# A nanobody against lipoprotein LpqN

The target was lipoprotein LpqN from Mycolicibacterium alvei: MLVATTTGLTAAALSFAIAGCGPSGESKSTTSESTAVTAVQDQPPKLEDGLDDTLHDYIVEHNIAEVPFKPGDPGTPTYDLALPEHWALATEIPEWAFGAIVYDQPRDASDPPTITAIANKLTGDVEGPEVLDYASGLLDNMPDFKPLGEATERTISGFNSVDYAGTYLHEGKTRFVAQKTVVVPGPDALFVVQLNGTAVESDSQIVLDAMQWINDRTTITAA

The starting binder was a nanobody of 126 residues: QVQLVESGGGLVQAGGSLRLSCAVSGRTDSVKLVGWFRQAPGKEREFVATIKWNRDATLYADSVKGRFTISRDTAKNMVFLQMNSLKIEDTALYYCAVAIRARRSSYTEPNGYDYWGQGTQVTVSS

Structure prediction before any mutation:
Amino acid sequence: MLVATTTGLTAAALSFAIAGCGPSGESKSTTSESTAVTAVQDQPPKLEDGLDDTLHDYIVEHNIAEVPFKPGDPGTPTYDLALPEHWALATEIPEWAFGAIVYDQPRDASDPPTITAIANKLTGDVEGPEVLDYASGLLDNMPDFKPLGEATERTISGFNSVDYAGTYLHEGKTRFVAQKTVVVPGPDALFVVQLNGTAVESDSQIVLDAMQWINDRTTITAA
Amino acid sequence: QVQLVESGGGLVQAGGSLRLSCAVSGRTDSVKLVGWFRQAPGKEREFVATIKWNRDATLYADSVKGRFTISRDTAKNMVFLQMNSLKIEDTALYYCAVAIRARRSSYTEPNGYDYWGQGTQVTVSS
């Protein structure tokens, strides 16, 4: 199945699935095997319906194979995410993500700032600069998206990356989203790790500060 | 290597309607956006409307929202601009344009489009 291709590109990057907090233990999924990406994609196909070309469009156009991975798996890079002060590991992590952190002092306890992390292995006709160039499209397609500024090229742990952030309209309310995308070359693949932060607009600086902390202190080791 | 041919321009009274067509040929698998721009005498070329080729997403200039509708028929490689409630200030040479990459910073700008038609004149009389 082409599950890996859709998992990496789609709404998993939007972090909507983590907005709910709660100590639901690791529950066994005894139900049908719906893919986490497909479940998130079912309701927000409109996030894929905007004008901007996305990383998903690039992958499909070039017939690139996309497979999710957890950093540290055999043959993959490690991504030792540095935990910022006042952020905690989420007790419930979506199946499509390898990690999530939640701010522990939110203004609204029901809607805390949250950062999720996803990772995908890209194989085929793929180039790091193109991945970074297409990364912003998903955010640009969000309803009434208003960027904070231009997408910013950076490095994290010595690897090329891009940061992008802005506000968008969600159910009549303005929300903040920030994305950090890093590309890690491997011998026969390109590994892509994305952090997606979301919050109510008034908590936007909390997410931005966390992204900067992570940028400065996270260690990535190539495969 | 995309070619564009506009048609459907002409003379119309204010309040009337006109439908422009754009035939897209050549490397149509590379097309990402098809847009309409217009240029009145002595003015810069300005954005009118654009549509995503591979999905149903559109954007309109504020000056034409509610009056103009862009649509596409990908099976026939055609894009249309239905113009209703025409005003004298809609008089212009209308261009169809194709972008081979769609980005927020460029879909309303002429320099974001890679291929252009020759234009079709729309003249709205009082």
């Amino acid at each position: 199945m082409l599950v890996a291709t859709t998992t990496g590109l789609t709404a998993a990057a939007l972090s909507f699935a983590i907005a709910g907090c709660g100590p639901s233990g690791e529950s066994k999924s005894t139900t049908s095997e719906s893919t986490a990406v497909t479940a998130v994609q079912d309701q927000p196909p409109k996030l894929e319906d905007g004008l901007d070309d996305t990383l998903h469009d690039y992958i499909v156009e070039h017939n690139i194979a996309e497979v999710p991975f957890k950093p540290g798996d055999p043959g993959t890079p490690t991504y030792d995410l540095a935990l910022p002060e006042h952020w905690a590991l989420a007790t419930e992590i979506p199946e499509w993500a390898f990690g999530a952190i939640v701010y522990d002092q939110p203004r609204d306890a029901s809607d805390p700032p949250t950062i999720t992390a996803i990772a995908n292995k890209l194989t085929g006709d793929v180039e790091g600069p193109e991945v970074l160039d297409y990364a912003s499209g998903l955010l640009d397609n969000m309803p009434d998206f208003k960027p904070l500024g231009e997408a910013t090229e950076r490095t994290i742990s010595g690897f090329n990356s891009v940061d992008y952030a802005g506000t968008y309209l969600h159910e009549g309310k303005t929300r903040f989203v920030a994305q950090k995308t890093v590309v890690v070359p491997g011998p026969d693949a390109l590994f892509v790790v994305q952090l997606n932060g979301t919050a109510v607009e008034s908590d936007s600086q909390i997410v931005l500060d966390a992204m900067q902390w992570i940028n400065d202190r996270t260690t990535i080791t190539a495969a | 290597q995309v070619q564009l041919v506009e048609s459907g321009g002409g003379l119309v009274q204010a309040g009337g309607s006109l439908r422009l067509s754009c035939a897209v040929s050549g490397r149509t698998d590379s097309v990402k956006l098809v847009g309409w721009f217009r240029q009145a005498p002595g003015k810069e070329r300005e954005f009118v409307a654009t549509i995503k080729w591979n999905r149903d997403a559109t954007l309109y200039a504020d000056s034409v929202k509610g009056r103009f509708t862009i649509s596409r028929d990908t099976a026939k490689n055609m894009v249309f601009l239905q113009m209703n409630s025409l005003k004298i200030e809609d008089t212009a040479l209308y261009y169809c344009a194709v972008a081979i990459r769609a980005r927020r910073s460029s879909y309303t700008e002429p320099n974001g489009y890679d291929y252009w038609g020759q234009g079709t004149q729309v003249t709205v009389s009082s």

The site on the target included an acidic loop from Leu47 to Asp53, the helical residues Asp57, Glu61, Asp133, Tyr134 and Asp140, and Phe145 in another loop. Numbering runs sequentially along each chain and follows no antibody scheme.

Every structure was modeled, and every statement about binding is a prediction from those models, not a measurement. Each variant was built on and compared with the best design so far, called the reference.

## CDR3 and the target's aspartates

The first variant changed arginine 101 to methionine and arginine 103 to tyrosine in CDR3. The predicted effect on binding was strongly negative. Both arginines had formed salt bridges with the target's Asp133, and Arg101 had also paired with its Asp53 and rested against its Tyr134. The variant had no reliable pose. Losing positive charge at an acidic site was a plausible cause, though neither substitution was tested alone.

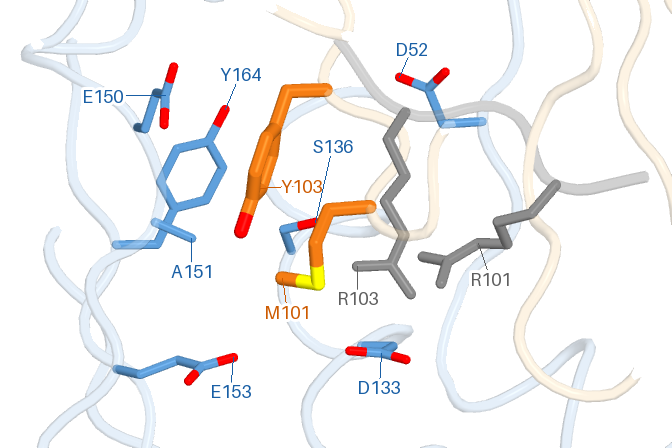
Arginine 101 to methionine and arginine 103 to tyrosine near the target's Asp52, Asp133 and Tyr164, with old side chains gray, new ones orange and target residues blue. Here and below, any dashes link polar atoms that lie close in one sampled model; the text follows the consensus of the predictions, so the two can differ.

Should alanine 102 be changed to methionine, the model predicted, recognition would deteriorate sharply. This CDR3 alanine had lain against the target's Asp52 while its backbone hydrogen-bonded to Asp53. No dependable pose emerged with methionine, suggesting that such a close backbone approach left little room for a long side chain.

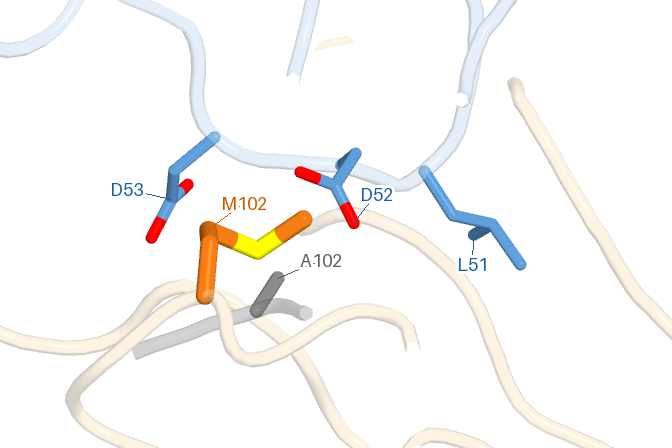
Alanine 102 to methionine, laid onto the earlier pose, with the target's Leu51, Asp52 and Asp53.

Basically, alanine 102 to leucine pushed predicted binding far downward. The complex could not be modeled with confidence. Leucine is shorter than methionine but branched, and it probably crowded the same target aspartates.

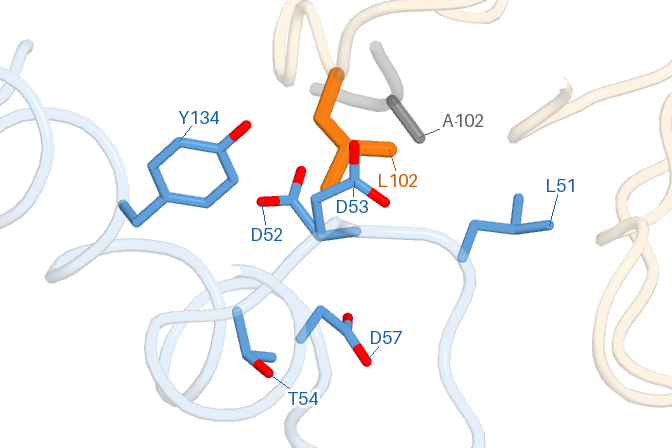
Alanine 102 to leucine, laid onto the earlier pose, with the target's Leu51 to Thr54, Asp57 and Tyr134.

Arginine 101 to glutamate with tyrosine 107 to lysine, both in CDR3, was likely a wash for predicted binding, and the reference stayed. Glu101 kept no lasting contact with the target. Lys107 still touched the target's Leu51, as the tyrosine had, and turned a packing contact with Asp52 into a salt bridge. The binder's Asn54 gained a hydrogen bond to the target's Asp57, while Ala102 lost part of its hold on the loop. The gains may have offset the losses, so Arg101 was dispensable in at least this combination.

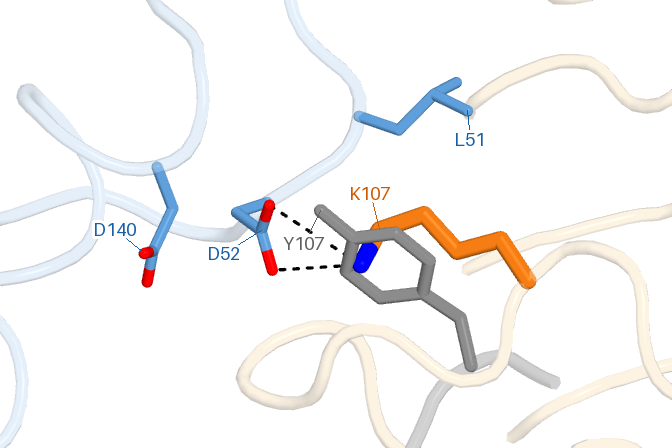
Tyrosine 107 to lysine, with the target's Leu51, Asp52 and Asp140.

The effect of alanine 102 to glycine on predicted binding was about neutral, and it was not adopted. Glycine kept the backbone-to-backbone hydrogen bond with the target's Asp53 but lost alanine's other contacts. The binder's Arg101 gave up its salt bridge to Asp133, while Arg103 gained bridges to the target's Asp52 and Asp140. This fitted a position limited mainly by space.

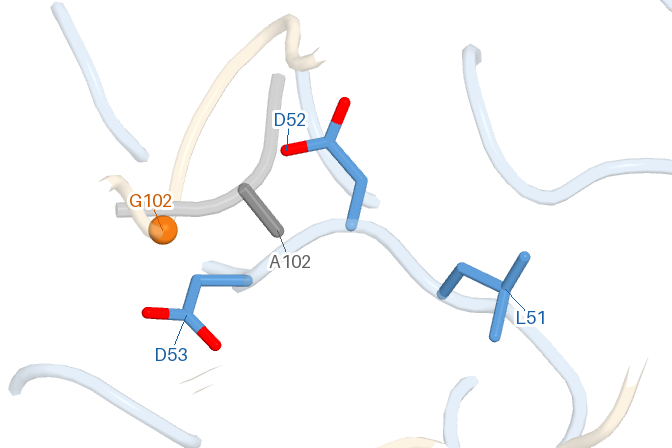
Alanine 102 to glycine, with the target's Leu51, Asp52 and Asp53.

Should tyrosine 107 become aspartate, recognition was expected to deteriorate. The new side chain still touched the target's Leu51 but brought a negative charge close to its Asp52. Repulsion was the likely cost, in a spot where lysine had formed a salt bridge.

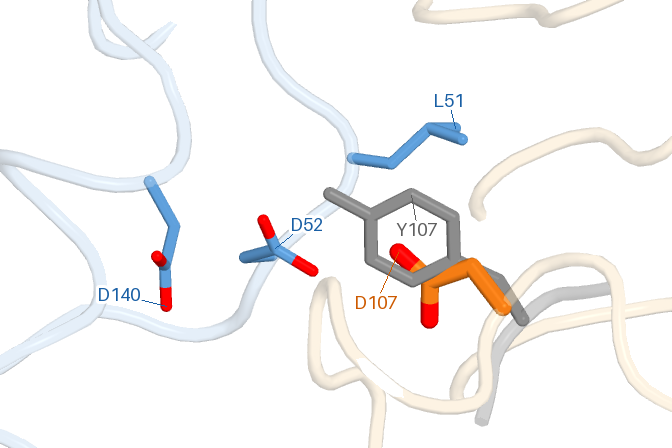
Tyrosine 107 to aspartate, with the target's Leu51, Asp52 and Asp140.

## CDR1 and the helix at Glu61

Basically, lysine 32 to histidine in CDR1 drove computed binding steeply downward. Lys32 had leaned on the target's Asp53 and formed a salt bridge with its Glu61. The histidine variant found no convincing pose. Being shorter and mostly uncharged at neutral pH, histidine presumably could not maintain that pairing.

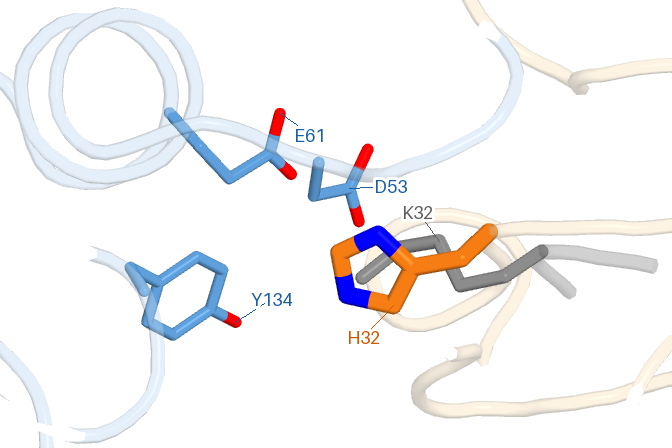
Lysine 32 to histidine, with the target's Asp53, Glu61 and Tyr134.

## CDR3 and the region from Asp133 to Phe145

Arginine 101 to histidine with tyrosine 107 to leucine was likely a major setback for predicted binding. The original residues had engaged the target's Asp53, Asp133 and Tyr134, and its Leu51 and Asp52, respectively. No trustworthy pose remained. Unlike the glutamate and lysine pair, this one offered no new positive charge at 107, which may explain the difference, although the substitutions could not be judged separately.

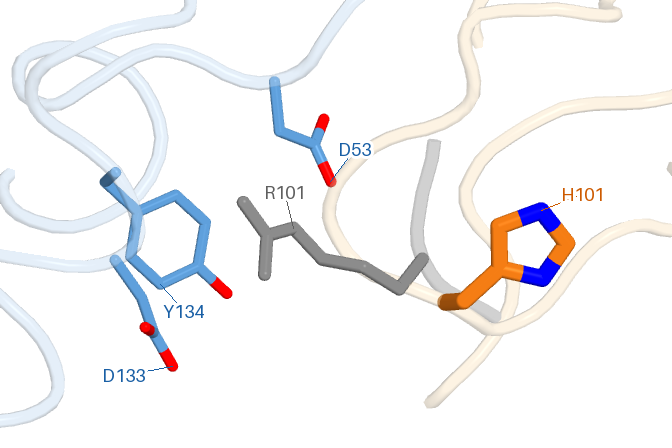
Arginine 101 to histidine, with the target's Asp53, Asp133 and Tyr134.

The predicted effect of arginine 103 to lysine on binding was positive, and this variant became the reference. Lysine kept the charge and formed the same salt bridge with the target's Asp133. Its slimmer tip may have fitted more easily, but the contacts themselves did not explain the gain.

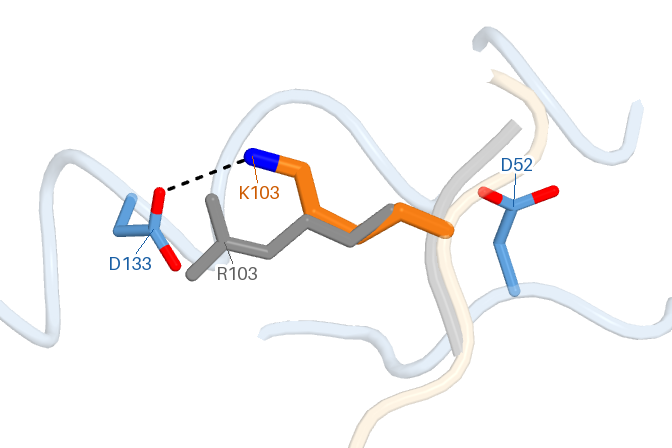
Arginine 103 to lysine, with the target's Asp52 and Asp133.

Should alanine 102 give way to tyrosine in this new reference, recognition was predicted to deteriorate severely. Alanine's backbone had still been bonded to the target's Asp53, whereas the variant could not be placed reliably. An aromatic ring was probably too large for so close an approach.

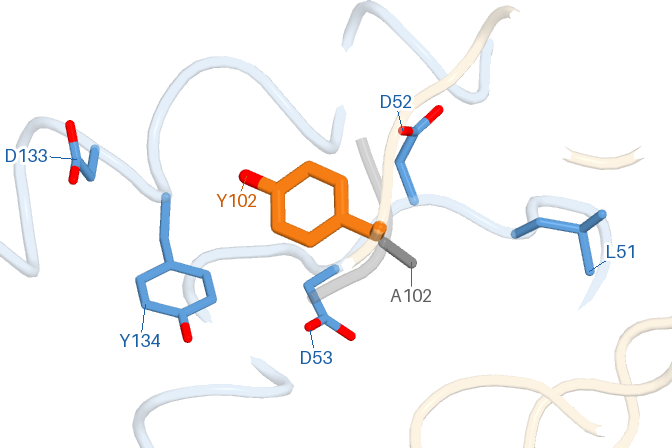
Alanine 102 to tyrosine, with the target's Leu51 to Asp53, Asp133 and Tyr134.

Basically, leucine 33 to methionine in CDR1 with arginine 104 to glycine in CDR3 sent modeled binding far downward. Leu33 had only grazed the target's Leu51. Arg104 had bonded to the target's Asp52 through its backbone, formed a salt bridge with Asp140 and hydrogen-bonded to the backbone of Phe145. The variant had no credible pose. Removing the arginine side chain seemed the likelier cause, but it was not isolated.

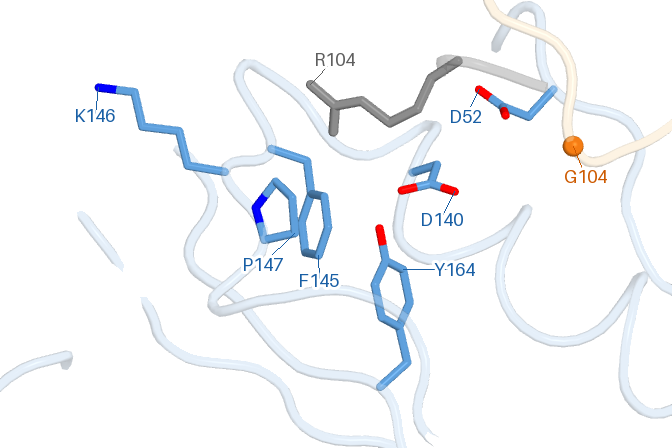
Arginine 104 to glycine, laid onto the earlier pose, with the target's Asp52, Asp140, Phe145 and Tyr164.

## CDR2 and CDR3 along the Leu51 loop

Lysine 52 to arginine with aspartate 56 to asparagine, both in CDR2, was likely an improvement in predicted binding, and the pair entered the reference alongside Lys103. Like the lysine, Arg52 lay against the target's Leu51, hydrogen-bonded to its backbone and paired with Asp53. The binder's Asp56 had made no stable contact, whereas Asn56 brushed the target's Glu48 and Asp49. The binder's Tyr107 also came to rest on the target's Asp52. Removing a negative charge near an acidic loop may have helped, as may arginine's broader charged group, but neither could be credited alone.

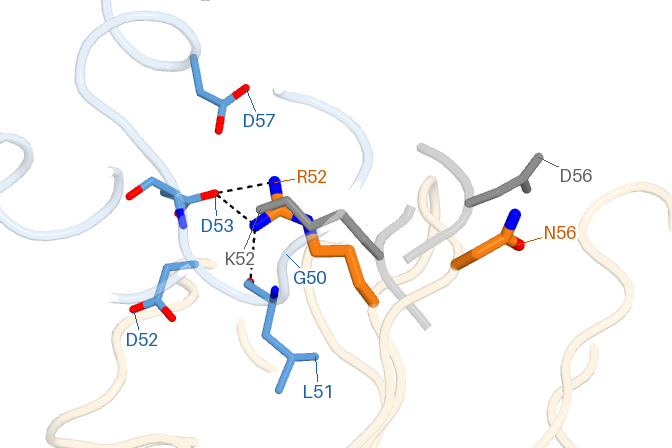
Lysine 52 to arginine and aspartate 56 to asparagine, with the target's Gly50 to Asp53 and Asp57.

The computed effect of alanine 102 to leucine with arginine 104 to tyrosine on binding was heavily negative. These CDR3 residues had held the target's Asp52, Asp53, Asp140 and Phae145 region, and no clear pose survived their replacement. Tyrosine could not supply the salt bridge to Asp140, but leucine alone had already been disruptive, so tyrosine's share was unknown.

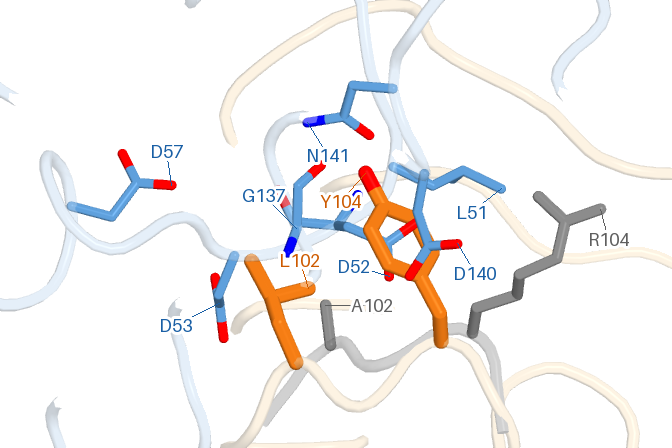
Alanine 102 to leucine and arginine 104 to tyrosine, laid onto the earlier pose, with the target's Asp52, Asp53, Asp140 and Asn141.

Should alanine 102 alone become leucine in the updated reference, recognition was again expected to deteriorate greatly. The snug contact with the target's Asp52 and Asp53 gave way to an uncertain pose. The substitutions adopted elsewhere had apparently opened no extra room here.

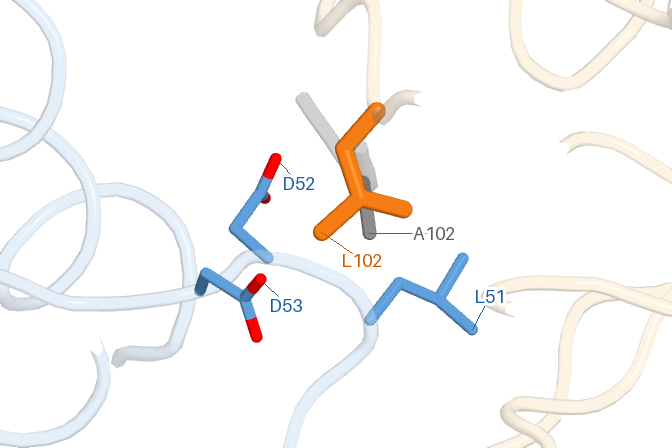
Alanine 102 to leucine, with the target's Leu51, Asp52 and Asp53.

Basically, threonine 50 to tyrosine with asparagine 56 to tyrosine, both in CDR2, pushed predicted binding a long way downward. Thr50 had sat against the target's Leu51, while Asn56 had only skimmed Glu48 and Asp49. The model settled on no firm pose. Crowding at position 50 was a reasonable suspicion, though either ring could have contributed.

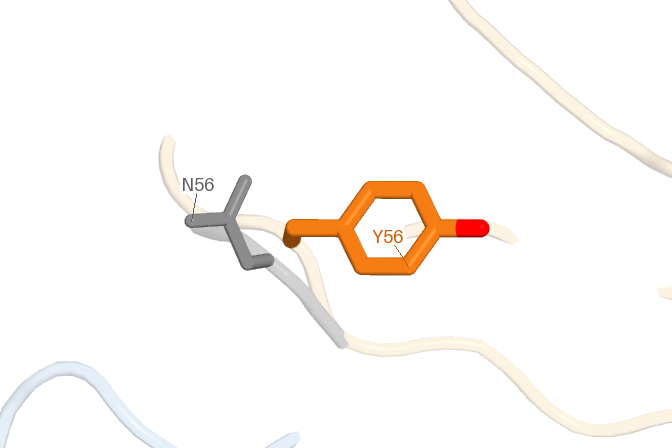
Asparagine 56 to tyrosine, laid onto the earlier pose, with no target residue close enough to be drawn.

Threonine 50 to tryptophan was likely a severe setback for predicted binding. Threonine's contact with the target's Leu51 was replaced by no dependable pose at all. A large ring can suit a leucine neighbor, but here the binder's Ala57, Leu59 and Tyr107 already surrounded that leucine, probably leaving too little space.

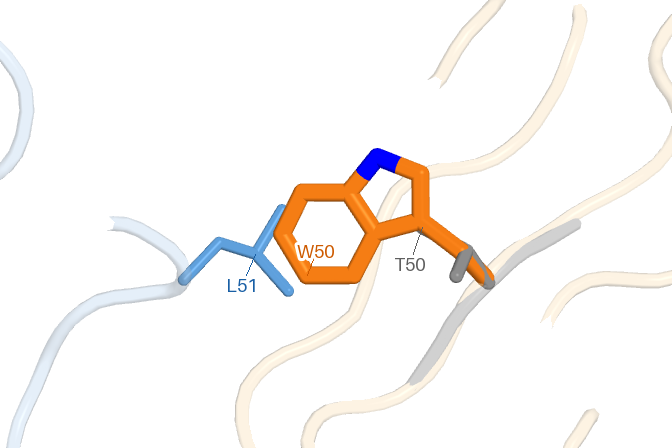
Threonine 50 to tryptophan, laid onto the earlier pose, with the target's Leu51.

## The whole interface

The best design carried lysine 52 to arginine, aspartate 56 to asparagine and arginine 103 to lysine. Its interface was modeled confidently, and it was predicted to bind far better than the start.

Its sequence was: QVQLVESGGGLVQAGGSLRLSCAVSGRTDSVKLVGWFRQAPGKEREFVATIRWNRNATLYADSVKGRFTISRDTAKNMVFLQMNSLKIEDTALYYCAVAIRAKRSSYTEPNGYDYWGQGTQVTVSS

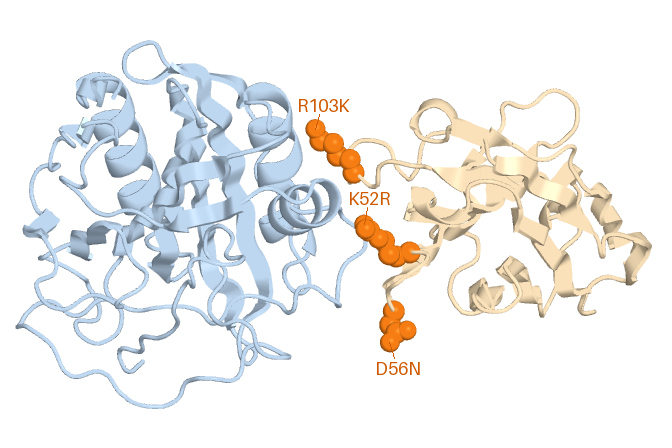
The final complex, with the target pale blue, the binder pale orange and the side chains that differ from the start as orange spheres.

The predictions favored positive side chains facing this target's acids. The binder's Lys32 paired with the target's Asp53 and Glu61, Arg52 with Asp53, Arg101 with Asp53 and Asp133, Lys103 with Asp133, and Arg104 with Asp140. Arg55, never varied, paired with the target's Asp57 and bonded to the loop's backbone. Lysine was preferred to arginine at 103, and arginine at 52 was favored in combination with a neutral residue at 56.

The predictions also favored a close fit around the target's Leu51 to Asp53, with alanine or glycine at binder position 102, a compact threonine at 50, and Ala57, Leu59 and Tyr107 around the leucine. They argued against bulk at 50 or 102, an acid at 107, histidine at 32, and giving up positive charge in CDR3 without a compensating contact.